Scientist: The target is a DUF6968 domain-containing protein from Massilia sp., possibly a single domain of it: MRTDTPKFIASQSILWLHADGTETMIDARIGEPYQVDTRTWACPAALEGFDGRYPDIFGDGSMQALSLAMRLIATRLGHMLENNAQ

The starting design is a 78-residue minibinder: MDFEIVLNPDGSVTFKLTGSSENSSSVKSFLLERFFEVLAEELAEYLSKKGKEDKEEIEEELEEIIKEIREEFEEILS

Predicted starting complex, target first:
Amino acid sequence: MRTDTPKFIASQSILWLHADGTETMIDARIGEPYQVDTRTWACPAALEGFDGRYPDIFGDGSMQALSLAMRLIATRLGHMLENNAQ
Amino acid sequence: MDFEIVLNPDGSVTFKLTGSSENSSSVKSFLLERFFEVLAEELAEYLSKKGKEDKEEIEEELEEIIKEIREEFEEILS
């Protein structure tokens, strides 16, 4: 179950400068991994300004959930880099 | 799309995406690695203060994750 108030613990801004001179600020955010039940952890993640808040990413432990959240952000940034030819 | 890293005067870092990209996939993967290294510093600092693990141990785990991400990304784009 996802919490109503995620606790984001690390963030990094990305400034997207479009060809027409406009700017879009994107914030990549990773939240604190938290235990959902005895065997399952969840990690919040977001790309605010692009995809928004993702559903929490689940793993078998805190570091696995974090790893999978980082991989999701990497995959989405890769898509952003490939598609920014506009 | 170019992915640039800017160190601001206050010590913070800004990543810029500009124009049409002519960069190779390996340059893009290197910049993605740098992006996660900046995030990992904040993650390790926070997690070491909340948990019982040393910051150094957390940094080692995060570095391994970042290397795996870069390697996967380079293979996809190559």
């Amino acid at each position: 179950m996802r919490t109503d108030t995620p606790k984001f613990i690390a963030s990094q801004s990305i400034l997207w400068l479009h060809a027409d001179g406009t700017e879009t600020m994107i914030d990549a955010r990773i939240g604190e991994p938290y235990q959902v039940d005895t065997r399952t952890w969840a990690c919040p993640a977001a790309l605010e300004g692009f995809d928004g808040r993702y559903p929490d990413i689940f793993g078998d432990g805190s570091m696995q959930a974090l790893s999978l959240a980082m991989r999701l952000i990497a995959t989405r940034l890769g898509h952003m880099l490939e598609n920014n030819a506009q | 799309m170019d992915f640039e890293i800017v160190l601001n005067p206050d010590g913070s870092v800004t990543f810029k995406l500009t124009g049409s990209s002519e960069n190779s996939s390996s340059v893009k993967s290197f910049l993605l690695e740098r992006f996660f290294e900046v995030l990992a510093e904040e993650l390790a600092e926070y997690l070491s203060k909340k948990g019982k693990e040393d910051k150094e141990e957390i940094e080692e785990e995060l570095e391994e994750i970042i290397k795996e991400i870069r390697e996967e990304f380079e293979e996809i784009l190559s």

How do they meet?

Colleague: The binder's second strand pairs with the target's backbone at L15 and L17. Its two helices cover a largely hydrophobic surface that includes target I9, I14, L66, M70 and L77, and form salt bridges with target R71. These structures, and every effect on binding we discuss, are a prediction model's presumably reasonable guesses rather than measurements.

Scientist: What does F15L do in the first round?

Colleague: Binder F15, on the second strand, lies against target Q12 and I14 and shares a backbone hydrogen bond with target L15. The edit is expected to reduce affinity. No reliable bound arrangement emerges; perhaps leucine covers too little surface to support the strand pairing.

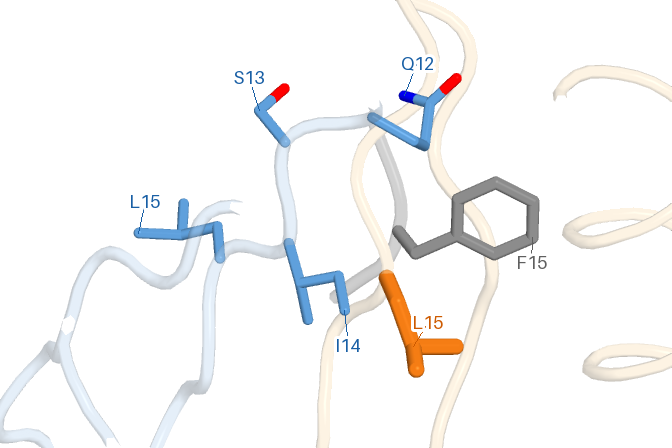
F15L is shown with the old side chain in gray, the new one in orange, and target Q12, S13, I14 and L15 in blue. The close-ups each come from a single predicted structure, whose polar contacts are dashed; some don't hold up in repeat predictions, and the text doesn't count them.

Scientist: What about M1Y, at the binder's N-terminus?

Colleague: M1 nestles against target W16, L81 and N84. The predicted effect is strongly negative, and the binder's placement becomes uncertain. A rigid ring may not fit where flexible methionine does.

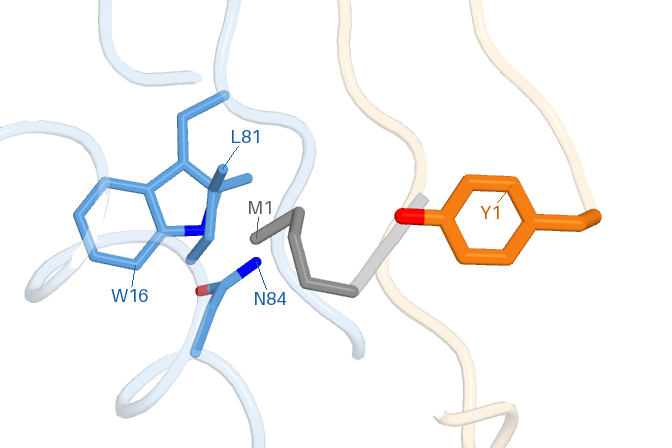
M1Y is overlaid on the earlier design's pose, beside target W16, L81 and N84.

Scientist: And L39N, in the first helix?

Colleague: L39 rests on target A10, S11 and Q12. Asparagine is computed to be highly unfavorable, with no convincing complex. Burying its polar amide in place of leucine is probably costly.

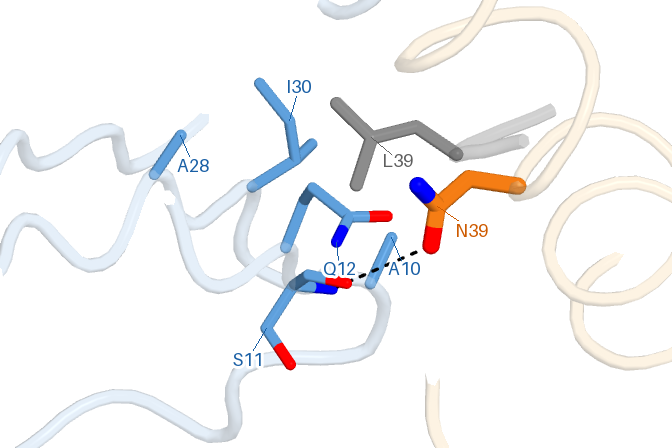
L39N appears with target A10, S11, Q12, A28 and I30.

Scientist: One turn along, how does L43Q fare?

Colleague: L43 sits among target I9, A10, I30 and L66. The edit is expected to reduce affinity sharply. The docking is unresolved, but those nonpolar side chains would offer glutamine no hydrogen-bond partner.

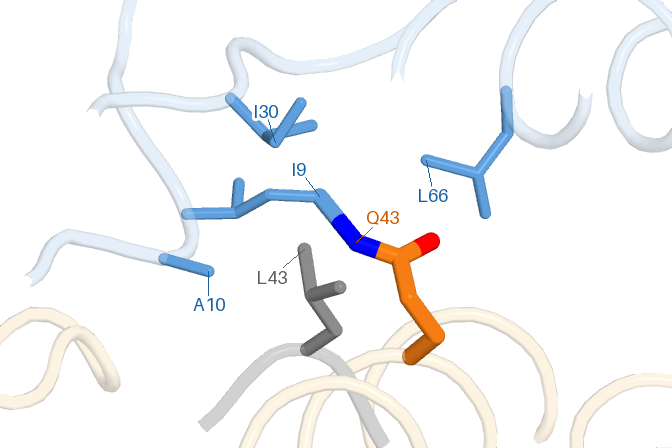
L43Q is drawn among target I9, A10, I30 and L66.

Scientist: What happens with L62I, in the second helix?

Colleague: L62 touches target M63 and L66. The predicted effect is negative, with no dependable pose to inspect. Isoleucine branches closer to the backbone, which may suit the helix or the local packing less well.

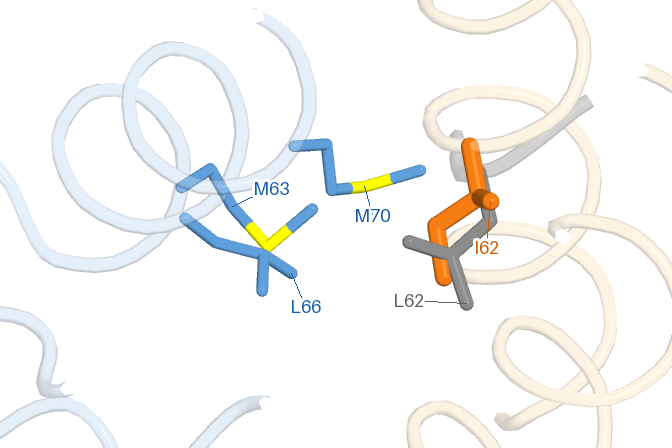
L62I is shown near target M63, L66 and M70.

Scientist: And L32V?

Colleague: L32, in the first helix, meets target A74 and L77. Valine is computed to be unfavorable. Its contacts are uncertain, though it may be too short to reach the target helix. The starting design remains the reference, our best so far.

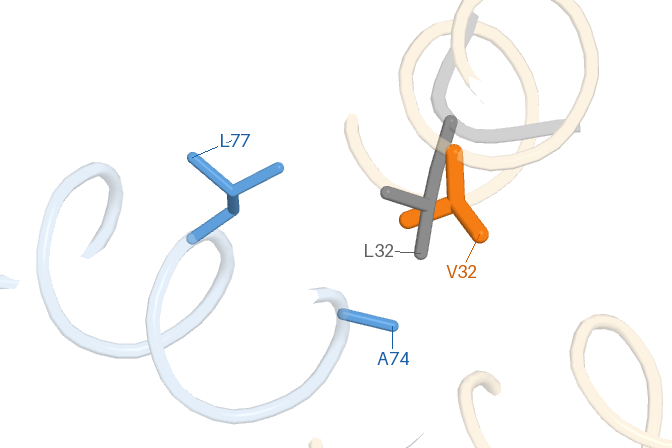
L32V appears beside target A74 and L77.

Scientist: What comes of E42Q?

Colleague: E42, also in the first helix, leans on target A10 and hydrogen-bonds to the backbone of target S11. The edit is expected to enhance affinity, and it joins the reference. Glutamine keeps both contacts, plausibly at a lower cost of shedding water than charged glutamate pays.

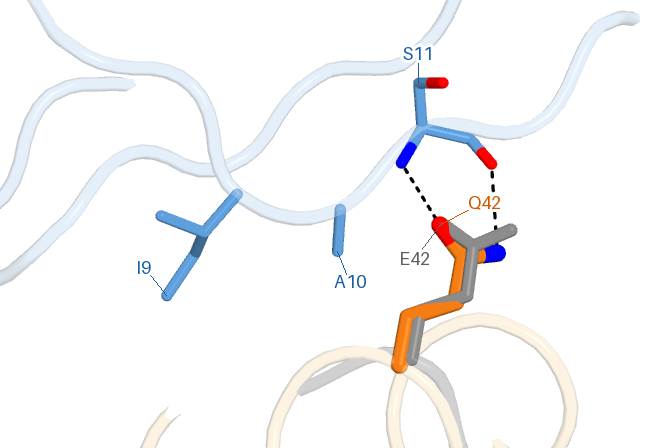
E42Q is drawn alongside target I9, A10 and S11.

Scientist: On that background, what does I66Y do?

Colleague: Binder I66, in the second helix, only grazes target M70. The predicted effect is negative. Tyrosine finds no lasting contact, and despite gains elsewhere, binder L17 loses target M80 and L81. The larger ring may disturb how the helices sit.

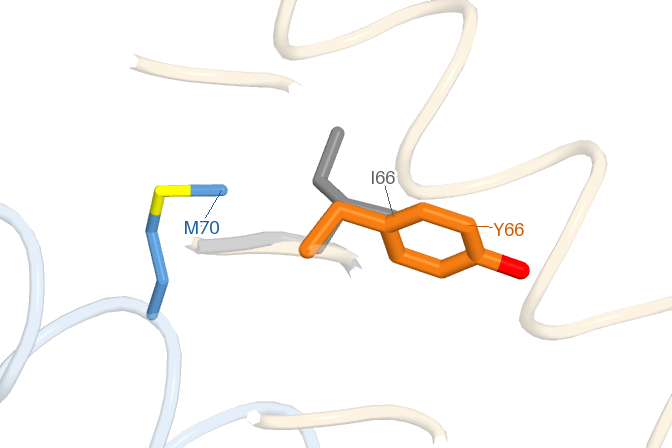
I66Y is shown with target M70.

Scientist: How about E72D?

Colleague: E72, on the same helix, forms a salt bridge with target R71. Aspartate is computed to be favorable, so the reference becomes E42Q/E72D. The bridge persists, while binder L43, I69 and I76 gain contacts with target M70, A74 and T75, respectively. The shorter acid may let the helix settle closer.

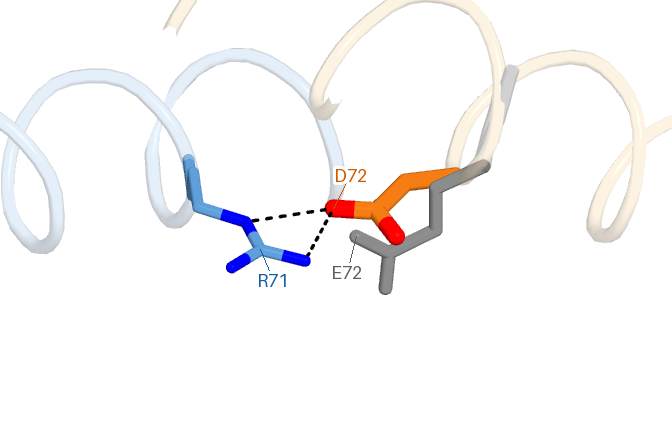
E72D appears next to target R71.

Scientist: What does the F35I round show?

Colleague: F35, in the first helix, spans target Q12, I14, A28 and L77. The edit is expected to reduce affinity. Isoleucine retains only target Q12 and I14, and binder M1 loses its contacts. The ring's reach probably helps it engage both sheet and helix.

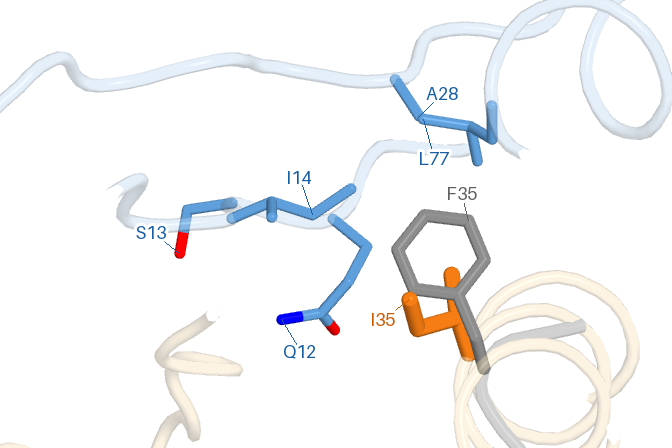
F35I is drawn with target Q12, S13, I14, A28 and L77.

Scientist: And L43R?

Colleague: L43 now touches target M70 as well as I9, A10, I30 and L66. The predicted effect is strongly negative, leaving no trustworthy pose. Together with the glutamine result, this suggests a pocket that tolerates polar groups poorly, charged or not.

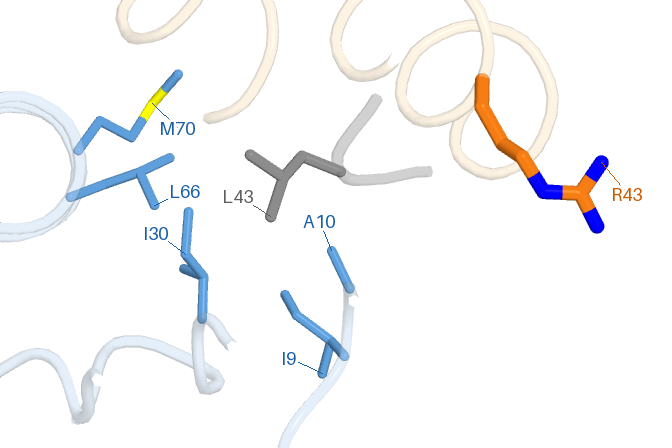
L43R is overlaid on the earlier design's pose, among target I9, A10, I30, L66 and M70.

Scientist: Back on the second strand, what about T18W?

Colleague: T18 lies against target L17. Tryptophan is computed to be unfavorable. It keeps that contact without adding another, while binder M1 leaves target W16, L81 and N84. The added bulk may unsettle the neighboring N-terminus.

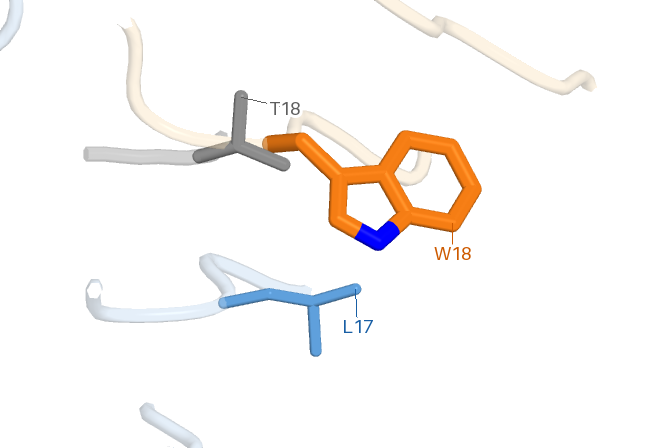
T18W is shown beside target L17.

Scientist: And next door, L17F?

Colleague: Binder L17 contacts target I14, W16, M80 and L81, with backbone hydrogen bonds to target L15 and L17. The predicted effect is negative. Phenylalanine preserves those bonds but loses target W16 and M80, and binder M1 disengages. The ring seems a poorer fit for this space.

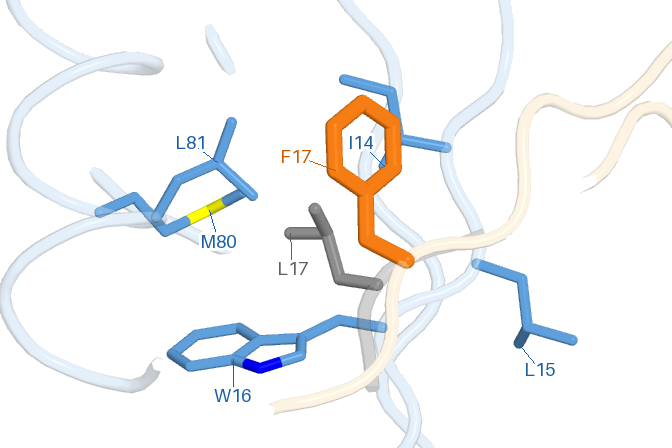
L17F appears with target I14, L15, W16, M80 and L81.

Scientist: How does F15Y turn out?

Colleague: F15 still covers target Q12 and I14 and pairs with target L15. Tyrosine is expected to reduce affinity. It makes no stable contact, and the binder shifts so that its I5 pairs with target L15 instead. Given the leucine result too, this position may need a ring without a polar hydroxyl.

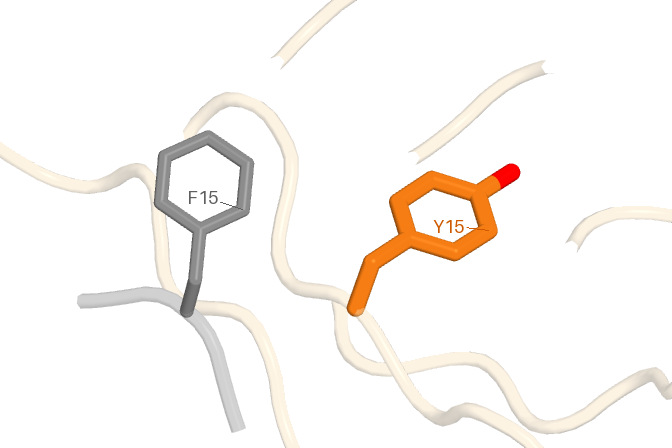
F15Y is shown with the old binder laid onto the new pose and no target residue near enough to draw.

Scientist: What about E4L, on the first strand?

Colleague: E4 has no consistent contact with the target. The predicted effect is positive, making E4L/E42Q/E72D the reference. Leucine has no such contact either, though binder M1 gains target M80. The contacts don't really explain the gain; a steadier first strand is one possibility.

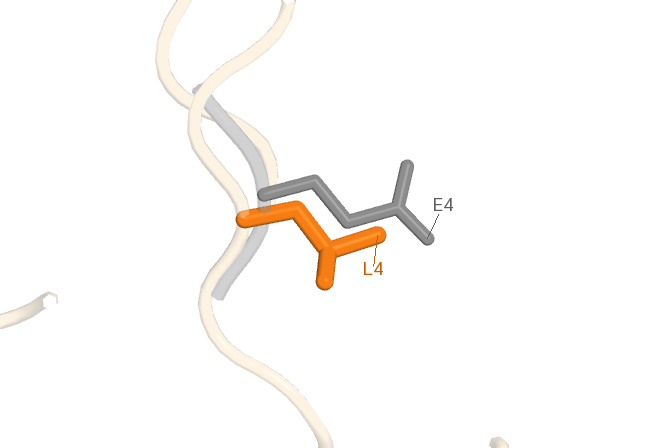
E4L is shown with no target residue close enough to include.

Scientist: And K16S?

Colleague: Binder K16, on the second strand, lies along target L15. Serine is computed to be highly unfavorable. It scarcely reaches that leucine, and binder M1, F3 and L43 lose target M80, I14 and M70, respectively. Lysine's long hydrocarbon stem probably supplies packing that serine cannot.

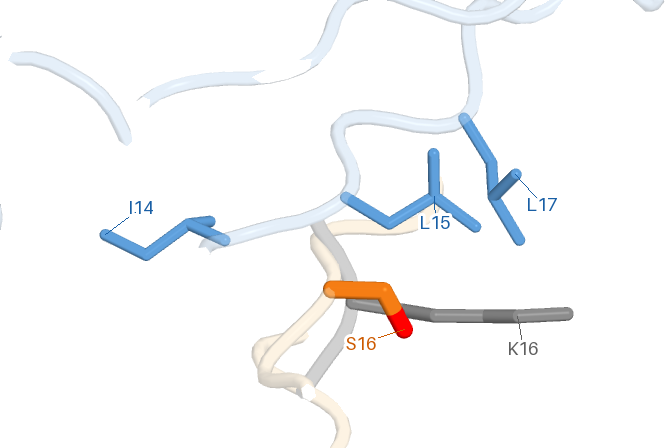
K16S is drawn near target I14, L15 and L17.

Scientist: What does F30E do?

Colleague: Binder F30, in the first helix, makes no sustained target contact. The edit is expected to reduce affinity greatly. Glutamate makes none either, but the pose moves: binder I5 meets target Q12 and I14, while M1 loses target W16, M80 and L81. The phenylalanine may support the binder's own fold.

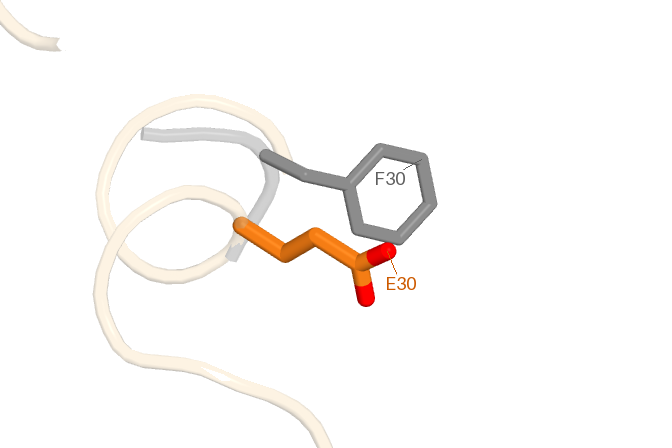
F30E appears with no target residue within drawing distance.

Scientist: And F35I again, on the current reference?

Colleague: F35 still reaches target Q12, I14, A28 and L77. The predicted effect is again negative. Isoleucine gives up target A28 and L77, and binder M1 loses contacts. New backbone hydrogen bonds to target Q12 and S13 apparently cannot make up for the missing ring.

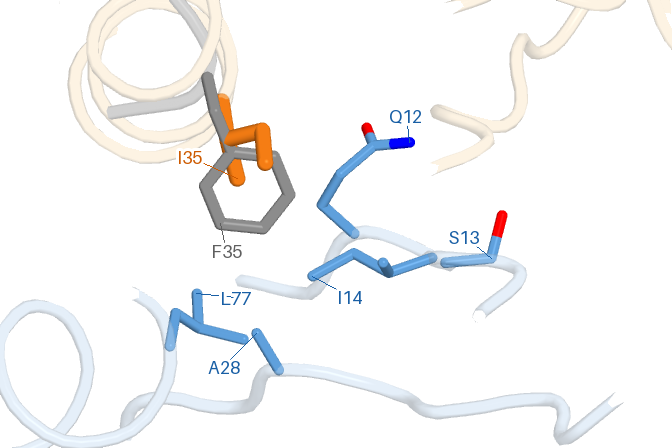
F35I is shown in this background with target Q12, S13, I14, A28 and L77.

Scientist: Which design comes out best overall?

Colleague: E4L/E42Q/E72D, which is computed to be far more favorable than the start and has a confidently predicted interface. Its sequence is: MDFLIVLNPDGSVTFKLTGSSENSSSVKSFLLERFFEVLAEQLAEYLSKKGKEDKEEIEEELEEIIKEIREDFEEILS

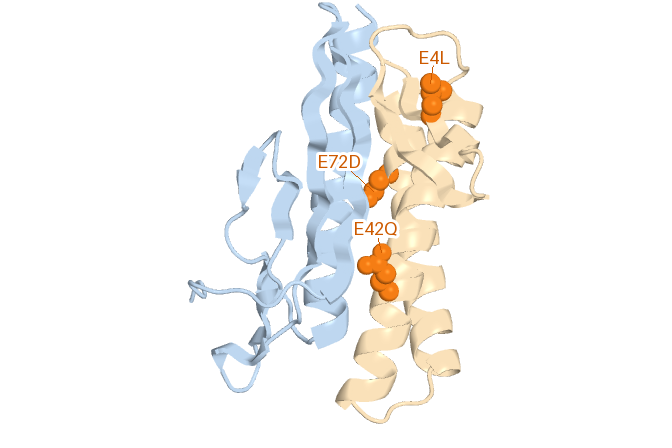
The whole final complex shows the target in pale blue and the binder in pale orange, with binder L4, Q42 and D72 as orange spheres.

Scientist: So what does this target want from a binder?

Colleague: The predictions favor a strand paired with target L15 and L17, backed by closely fitted hydrophobic side chains. On the binder, that means phenylalanine at 15 and 35, leucine at 17, 32, 39, 43 and 62, flexible methionine at 1, and a long side chain such as lysine at 16.

Around that core, they favor neutral glutamine at 42 for the backbone of target S11, a short acid at 72 for target R71, and leucine over glutamate at 4, outside the interface. They argue against polar groups at binder 15, 39 or 43, shorter reach at 16, 32 or 35, bulky rings at 1, 17, 18 or 66, and an acid in place of F30, even though that residue has no regular contact with the target.